Biochemist: The target is a bacterial iron transporter, possibly just one domain of it, and the binder is a nanobody.

Target sequence: MTVLGDLDPGQRARVQHVRCEPRVRRRLLEMGLLPGTEIEVIRRAPMGDPIEVRLRGYSLSLRHAEAAGVEVSPRSESVRAGRPSTASPLPAE

Starting nanobody: QVQLVESGGGLVQAGGSLRLSCAASGSVSDIDIEGWYRQAPGKQRELVAAITYAGSLAYADSVKGRFTLSRDNAKNTVYLQMNSLKPEDTAVYYCNVKMDRDYWGQGTQVTVSS

Computed backbone of the complex, before any changes:
């Protein structure tokens, strides 16, 4: 089973479960990380934590423990960026 | 503490319809996410449909336009209306409710014959 924390930059996936403990789960849901959400991993910090993901229209930074609780199914359509529809660098710059 | 009662599965011809129900009873509180997952032989379990506490709905691409998830908050029940069924929808369907922990139904078989 693949979790969000196992994905590399450029990989896309769809959220299957948010299995975090309830407090973390509620926070992730409030940030828009819902079952069925399409995500793309944008970057990982040098230590592997945090992990930055793009959702529809915005980006989130997740701690490894949070990302490990998010089960995903990888999308075969866009494993590598042959289409630059993957998120550009975070616009919050 | 929480019991999930599933019903509505069975055998149906391709193009037919079934409605699954999942009622939660007991110490039900603070449901974050509820919905349905399915697992076909030789495949990984996959999301079918889910609804969050805020009312956001999600469907697997393979069922969009054919399946409808609805919720009756007064009864703590979710329904999955499955129309235009195809043989590839054959699977064990599991109700899932995320509250203080994950609760799962025992699964109900849906078999779609051609």
């Amino acid at each position: 089973m693949t979790v969000l924390g196992d994905l590399d930059p450029g990989q896309r996936a769809r959220v299957q479960h948010v299995r975090c403990e309830p407090r973390v789960r509620r926070r992730l849901l409030e940030m828009g990380l819902l079952p069925g959400t399409e995500i793309e991993v944008i970057r990982r910090a040098p230590m592997g934590d945090p992990i930055e993901v793009r959702l529809r229209g915005y980006s989130l930074s997740l701690r490894h423990a949070e990302a490990a609780g998010v089960e995903v199914s990888p999308r075969s359509e866009s494993v590598r960026a042959g289409r630059p529809s993957t998120a550009s660098p975070l616009p919050a710059e | 503490q929480v019991q999930l009662v599933e019903s509505g599965g069975g055998l149906v011809q391709a193009g037919g319809s079934l409605r699954l129900s999942c009622a939660a009873s007991g110490s039900v509180s603070d449901i974050d996410i509820e919905g349905w997952y399915r697992q076909a032989p030789g495949k990984q379990r996959e999301l079918v449909a889910a609804i969050t506490y805020a009312g956001s709905l999600a469907y697997a691409d393979s069922v969009k336009g054919r399946f409808t998830l609805s919720r009756d908050n007064a009864k703590n029940t979710v329904y999955l209306q499955m129309n235009s069924l195809k043989p590839e929808d054959t699977a064990v369907y599991y109700c899932n409710v995320k509250m203080d922990r994950d609760y799962w139904g025992q699964g109900t078989q849906v078999t779609v014959s051609s």

Where do they meet?

Structural biologist: At a target helix carrying Arg25, Arg26 and Leu29, a loop with Leu34 and Pro35, and a strand with Gln16 and His17. All structures and binding effects here are computed predictions, not laboratory measurements. Numbering is sequential along each chain and follows no antibody scheme.

Biochemist: What does Asp30Trp do in the nanobody's CDR1?

Structural biologist: Predicted affinity falls sharply. Asp30 only grazes target Arg26, and the mutant cannot be placed reliably. The bulky indole may not fit beside the helix.

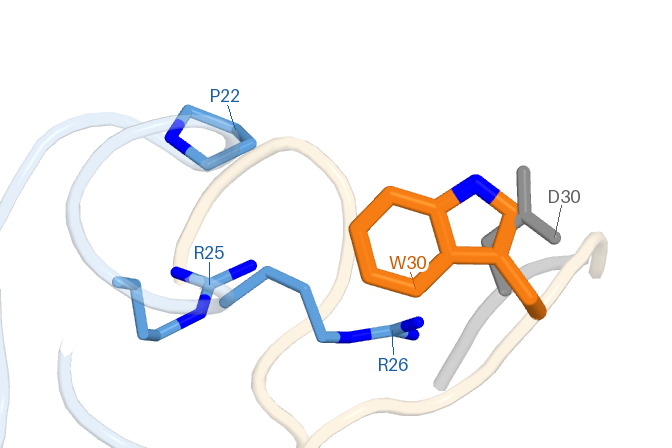
Asp30Trp overlaid on the earlier pose, with the old side chain gray, the new one orange, and target Pro22, Arg25 and Arg26 blue. Each close-up shows one of several predicted models, with close polar atoms joined by dashes; the discussion ignores those that don't recur across predictions.

Biochemist: And Ile33Gln, Ala58Thr and Asp102Trp, one in each CDR?

Structural biologist: This mutant underperforms badly in silico, with no dependable pose. Ile33 rests against target Leu29 and Pro35, while the other two hardly reach the target. A polar amide probably suits that greasy patch poorly, though no substitution is isolated.

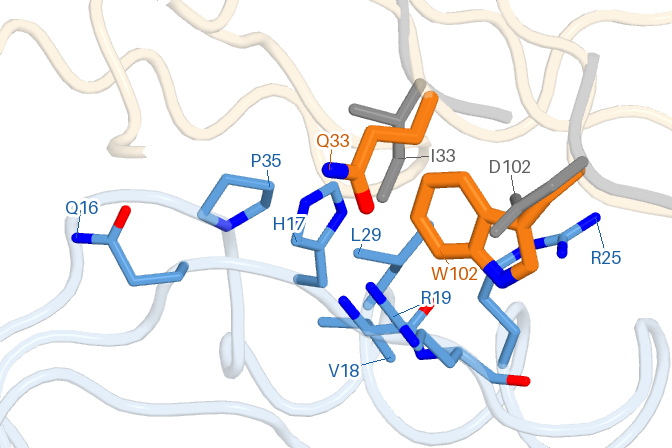
Asp102Trp and Ile33Gln overlaid on the earlier pose, near target Arg19, Arg25, Leu29 and Pro35.

Biochemist: What about Tyr53Arg in CDR2?

Structural biologist: Predicted affinity falls steeply. The tyrosine lies against target Arg26 and Leu29, and the mutant has no clear placement. The starting design may depend on that packing.

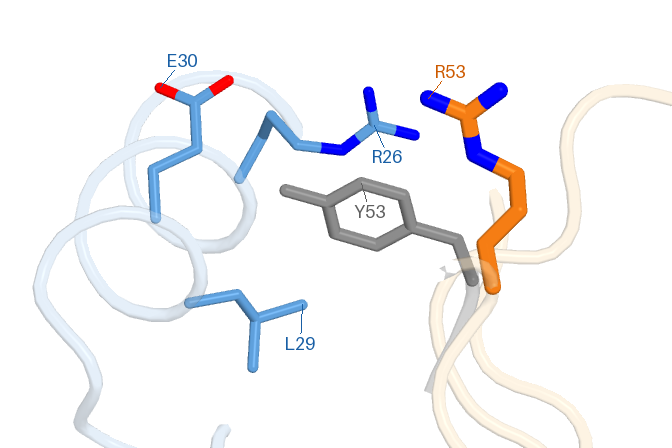
Tyr53Arg overlaid on the earlier pose, beside target Arg26, Leu29 and Glu30.

Biochemist: Asp102Ser, in CDR3?

Structural biologist: It underperforms in silico. Asp102 brushes target Arg19 and Arg25, so serine may forfeit a weak charge attraction, but its pose is too uncertain to tell.

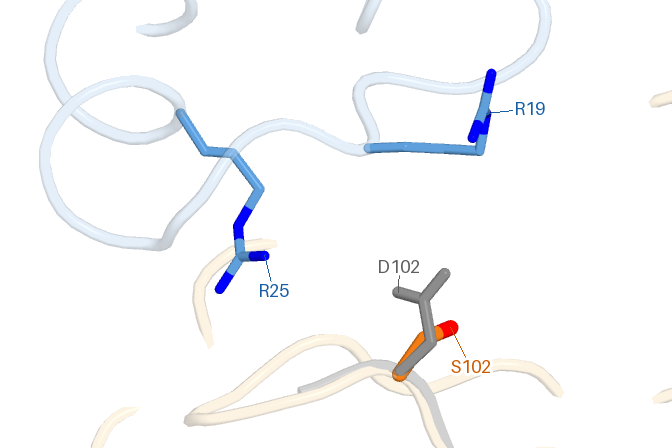
Asp102Ser with target Arg19 and Arg25.

Biochemist: And Asp102Glu?

Structural biologist: Predicted affinity rises greatly. Glutamate lies against target Arg19 and forms a salt bridge with it, presumably because the extra methylene brings the carboxylate within reach. This becomes the best design so far, and the next mutant builds on it.

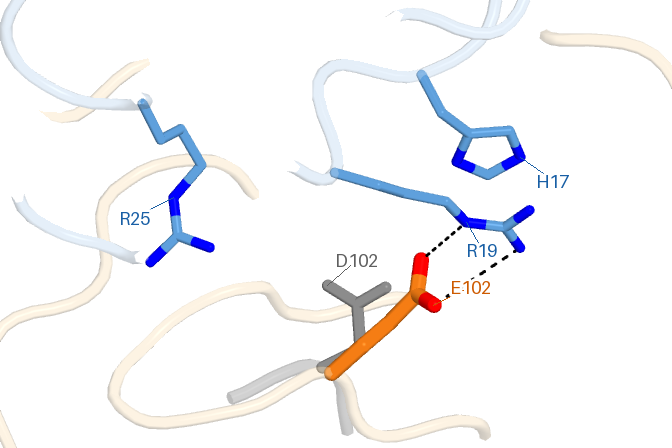
Asp102Glu with target His17, Arg19 and Arg25.

Biochemist: How does Asp32His fare in CDR1?

Structural biologist: It underperforms severely in silico. Asp32 forms salt bridges with target Arg25 and Arg26, and the mutant finds no convincing pose. A mostly neutral imidazole is unlikely to replace that charge pairing.

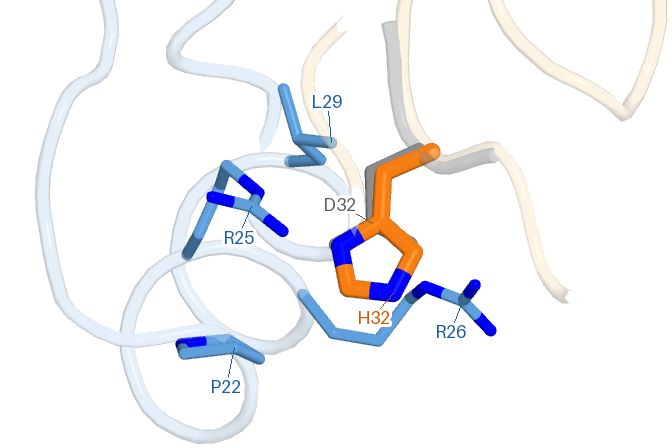
Asp32His overlaid on the earlier pose, near target Arg25, Arg26 and Leu29.

Biochemist: Met99Val, in CDR3?

Structural biologist: There is a large fall in predicted affinity. Both residues make a backbone hydrogen bond to target Arg25, so the contacts don't explain it.

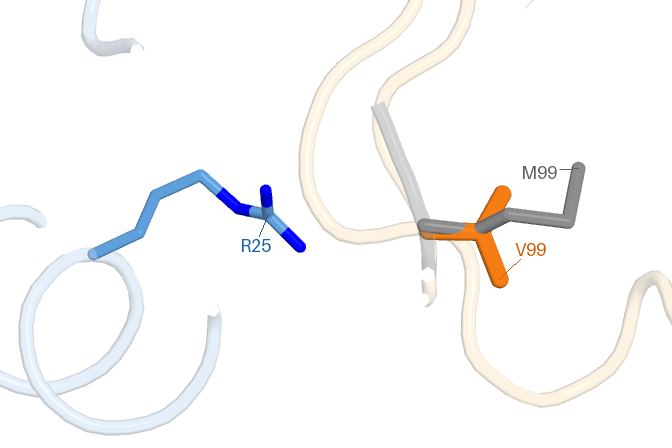
Met99Val with target Arg25.

Biochemist: What about Asp30Asn with Ala58Asn?

Structural biologist: The pair outperforms the best design so far in silico, and both carry forward. Position 30 has no lasting contact either way. Ala58 only skims target Pro35 and Gly36, whereas Asn58 presses against target Leu34 and Gly36 and hydrogen-bonds to Thr37 and the Pro35 backbone. Nanobody Thr52 also gains packing against target Leu29 and Leu34. That suggests Asn58 is the contributor, without proving it.

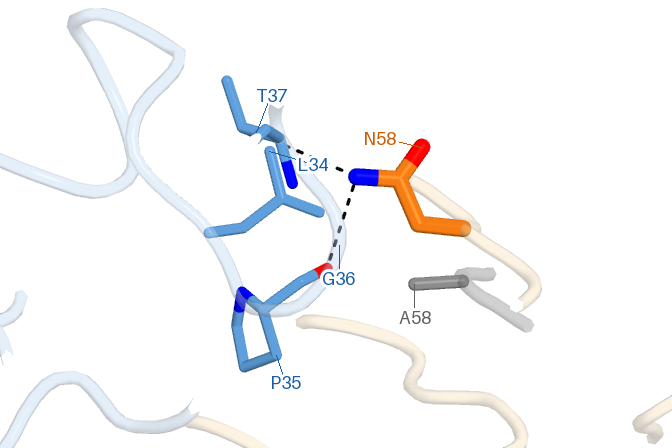
Ala58Asn with target Leu34, Pro35, Gly36 and Thr37.

Biochemist: Ile33Pro, Tyr53Phe and Ser56Gln together?

Structural biologist: Predicted affinity falls a long way, leaving no trustworthy pose. Ile33 sits against target Arg25, Leu29 and Pro35, Tyr53 now hydrogen-bonds to target Glu30, and Ser56 grazes target Leu34. Proline may distort CDR1, and phenylalanine lacks the tyrosine's hydroxyl, but the effects can't be separated.

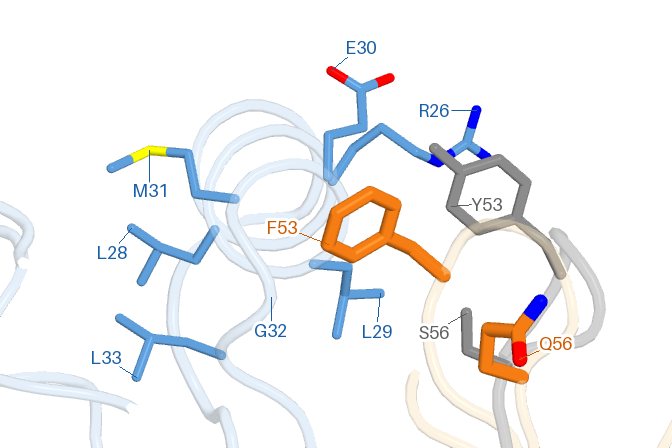
Tyr53Phe and Ser56Gln overlaid on the earlier pose, near target Arg26, Leu29, Glu30 and Gly32.

Biochemist: What does Lys98Gln do in CDR3?

Structural biologist: Predicted affinity falls. Lysine hydrogen-bonds to target His17 and lies along His17, Val18 and Arg25. The shorter glutamine keeps only the Arg25 contact, and nanobody Thr52 loses target Leu29, which plausibly accounts for the cost.

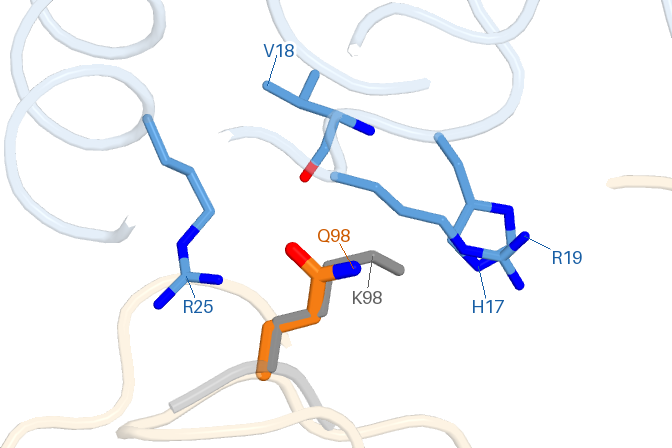
Lys98Gln with target His17, Val18 and Arg25.

Biochemist: And Ile33Thr, Asp100Ser and Glu102Thr?

Structural biologist: In silico, the mutant underperforms heavily and cannot be positioned with confidence. Asp100 scarcely meets target Pro22. Likelier causes are losing the Glu102 salt bridge to target Arg19, or putting a smaller, more polar residue against target Leu29 and Pro35.

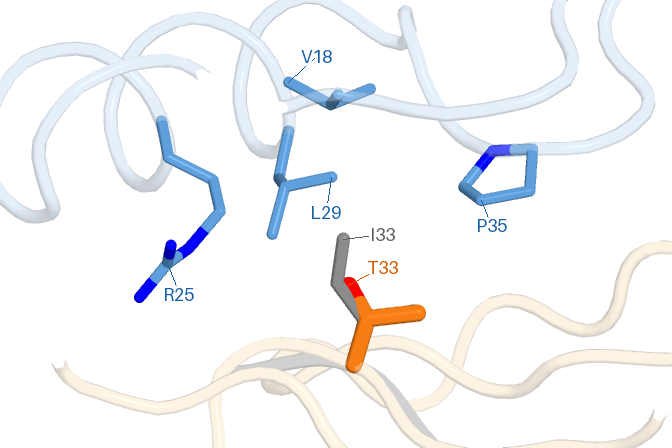
Ile33Thr overlaid on the earlier pose, near target Arg25, Leu29 and Pro35.

Biochemist: Ile33Asn with Lys98Leu?

Structural biologist: Predicted affinity falls sharply, and the pose is unresolved. Asparagine brings polarity to the hydrophobic contact of Ile33, while leucine's side chain cannot replace the lysine's hydrogen bond to target His17. Either could matter.

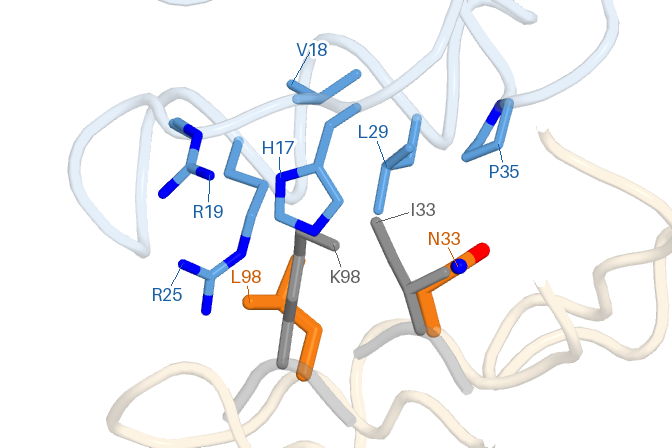
Lys98Leu and Ile33Asn with target His17, Arg25, Leu29 and Pro35.

Biochemist: How about Ala54Ser, Ser56Ile and Lys98Gln?

Structural biologist: Predicted affinity rises, making this the best design so far. Ala54 has no stable contact, but Ser54 hydrogen-bonds to target Glu30 through both backbone and side chain. Ile56 nestles against target Glu30 and Leu34, where serine only brushes Leu34. Gln98 again keeps just target Arg25.

The pose shifts too. Nanobody Thr52 and the Tyr53 backbone gain hydrogen bonds to target Glu30, and Ile33 reaches target Leu34. In exchange, Asp32 and Ile33 stop packing against target Arg25, and framework Tyr37 loses its bond to the target's Gln16 backbone. Since Lys98Gln alone is unfavorable, the CDR2 pair probably supplies the gain.

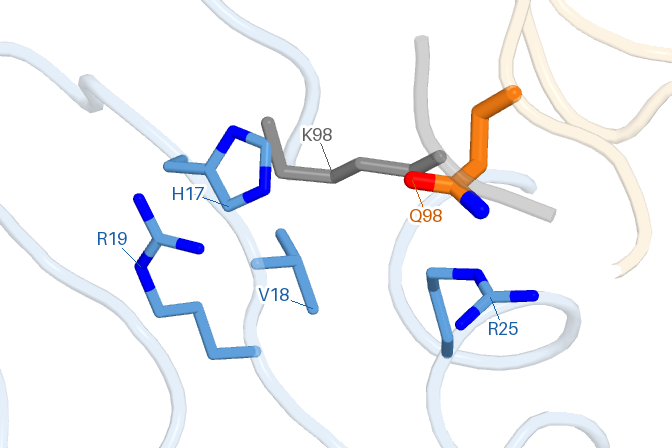
Lys98Gln with target His17, Val18, Arg19 and Arg25.

Biochemist: From there, Met99Trp and Glu102His?

Structural biologist: That mutant underperforms by a wide margin in silico. Trp99 loses the backbone hydrogen bond to target Arg25. His102 leans on target His17, which Glu102 only grazes in the shifted pose, where it no longer bridges to Arg19. Although Asp32 gains target Leu29, Ile33 loses target Leu34, and Thr52 loses target Leu29 and Glu30. The disturbance seems to spread beyond CDR3.

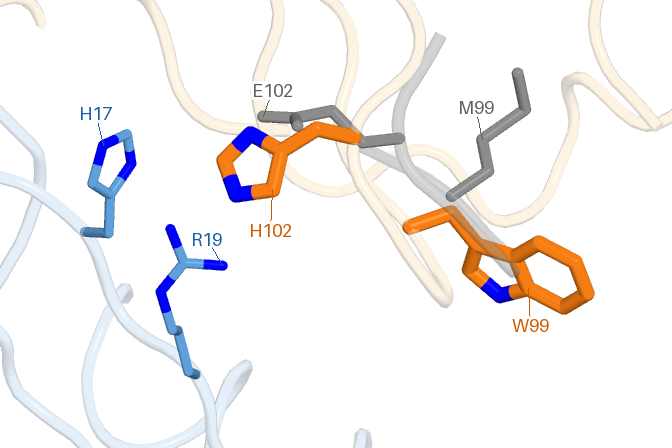
Glu102His and Met99Trp with target His17 and Arg19.

Biochemist: Ser54Asp?

Structural biologist: Predicted affinity falls steeply. The serine's bonds to target Glu30 vanish, and aspartate holds no steady contact, probably because the carboxylates repel. The nanobody moves, regaining Tyr37 contacts with target Gln16 and His17 but losing packing elsewhere, including Ile33 against target Leu34.

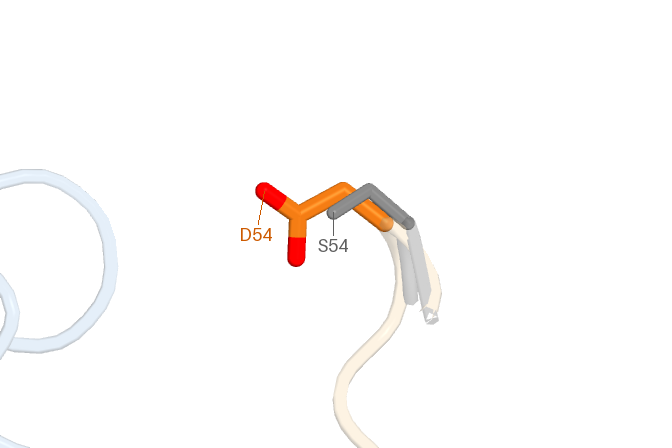
Ser54Asp with the earlier binder overlaid on the new pose and no target residue near enough to draw.

Biochemist: What of Ile31Leu, Thr52Ile and Leu57Gly?

Structural biologist: Together they underperform badly in silico. Ile52 still meets target Leu29 and Leu34 but has no hydroxyl for Glu30. Leu31 gives up a faint contact with target Arg26, and Gly57 retains the backbone bond to target Arg56. Asp32 also loses its salt bridge to target Arg26. The missing polar contacts are plausible causes, though no one substitution can be blamed.

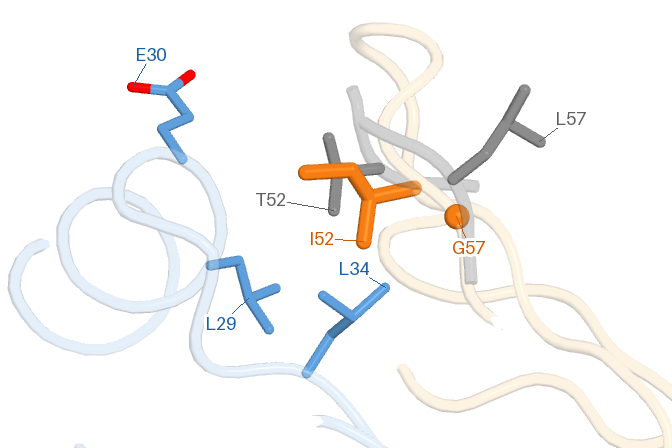
Thr52Ile and Leu57Gly with target Leu29, Glu30 and Leu34.

Biochemist: Tyr53Arg with Leu57Ile?

Structural biologist: Predicted affinity is about unchanged, so neither is kept. Arg53 preserves the packing against target Arg26, despite their like charges, and the backbone bond to target Glu30. Ile57 loses the bond to target Arg56 and merely brushes it. Tyr53Arg is very costly in the starting design, so perhaps the bonds around target Glu30 now make the ring less important.

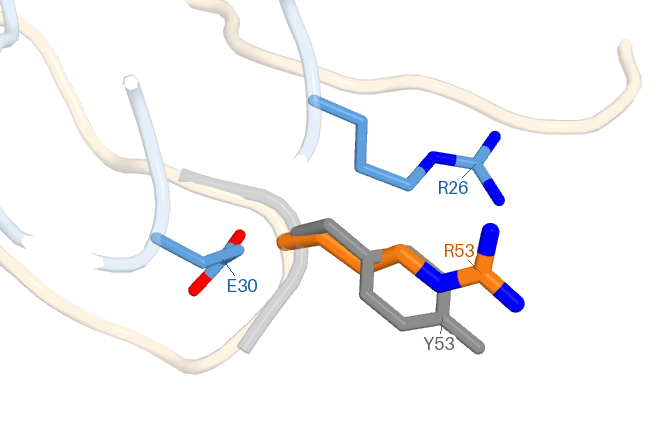
Tyr53Arg with target Arg26 and Glu30.

Biochemist: And Asn58Arg?

Structural biologist: Predicted affinity falls greatly. Asn58 hydrogen-bonds to target Thr37, Arg56 and the Pro35 backbone, whereas arginine keeps only the packing against Leu34. It is probably too long for that niche. The pose shifts, and new contacts, including a salt bridge from framework Arg45 to target Glu71, do not compensate.

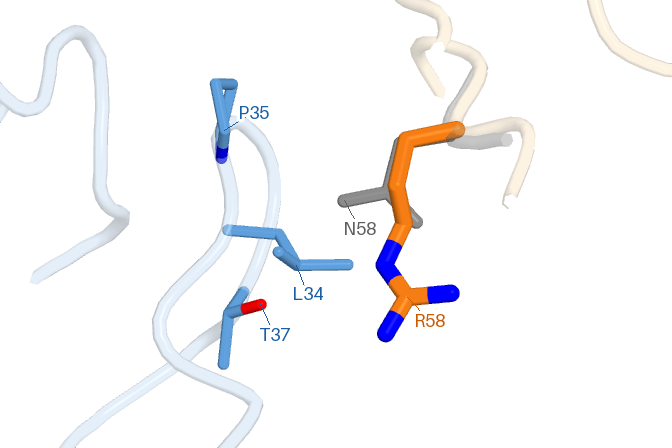
Asn58Arg with the earlier binder overlaid on the new pose, near target Leu34, Pro35 and Thr37.

Biochemist: Which design is best overall?

Structural biologist: The one carrying Asp30Asn, Ala54Ser, Ser56Ile, Ala58Asn, Lys98Gln and Asp102Glu. It far outperforms the start in silico, and its interface is confidently predicted.

Its sequence: QVQLVESGGGLVQAGGSLRLSCAASGSVSNIDIEGWYRQAPGKQRELVAAITYSGILNYADSVKGRFTLSRDNAKNTVYLQMNSLKPEDTAVYYCNVQMDREYWGQGTQVTVSS

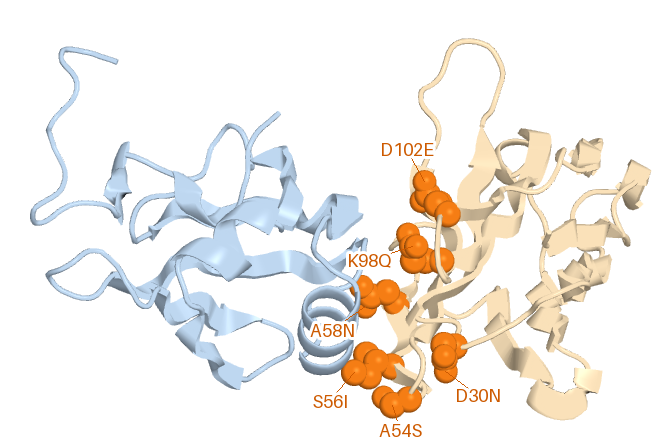
The final complex, with the target pale blue, the binder pale orange, and side chains that differ from the start as orange spheres.

Biochemist: So what does this target want from a binder?

Structural biologist: In CDR1, the predictions favor a carboxylate at 32 for target Arg25 and Arg26, and a hydrophobic isoleucine at 33 for target Leu29, Leu34 and Pro35, although 33 is never varied alone. In CDR2, they favor small hydroxyl residues at 52 and 54 around target Glu30, a hydrophobic residue at 56 over target Leu34, and a compact amide at 58 beside target Thr37. In CDR3, they prefer methionine at 99 and glutamate at 102, though the latter's salt bridge belongs to the earlier pose.

They argue against tryptophan at 30, histidine at 32, polar residues or proline at 33, an acid at 54 and arginine at 58. Substitutions at 53 and 98 appear to depend on the rest of the interface, so they are worth judging afresh when the pose changes.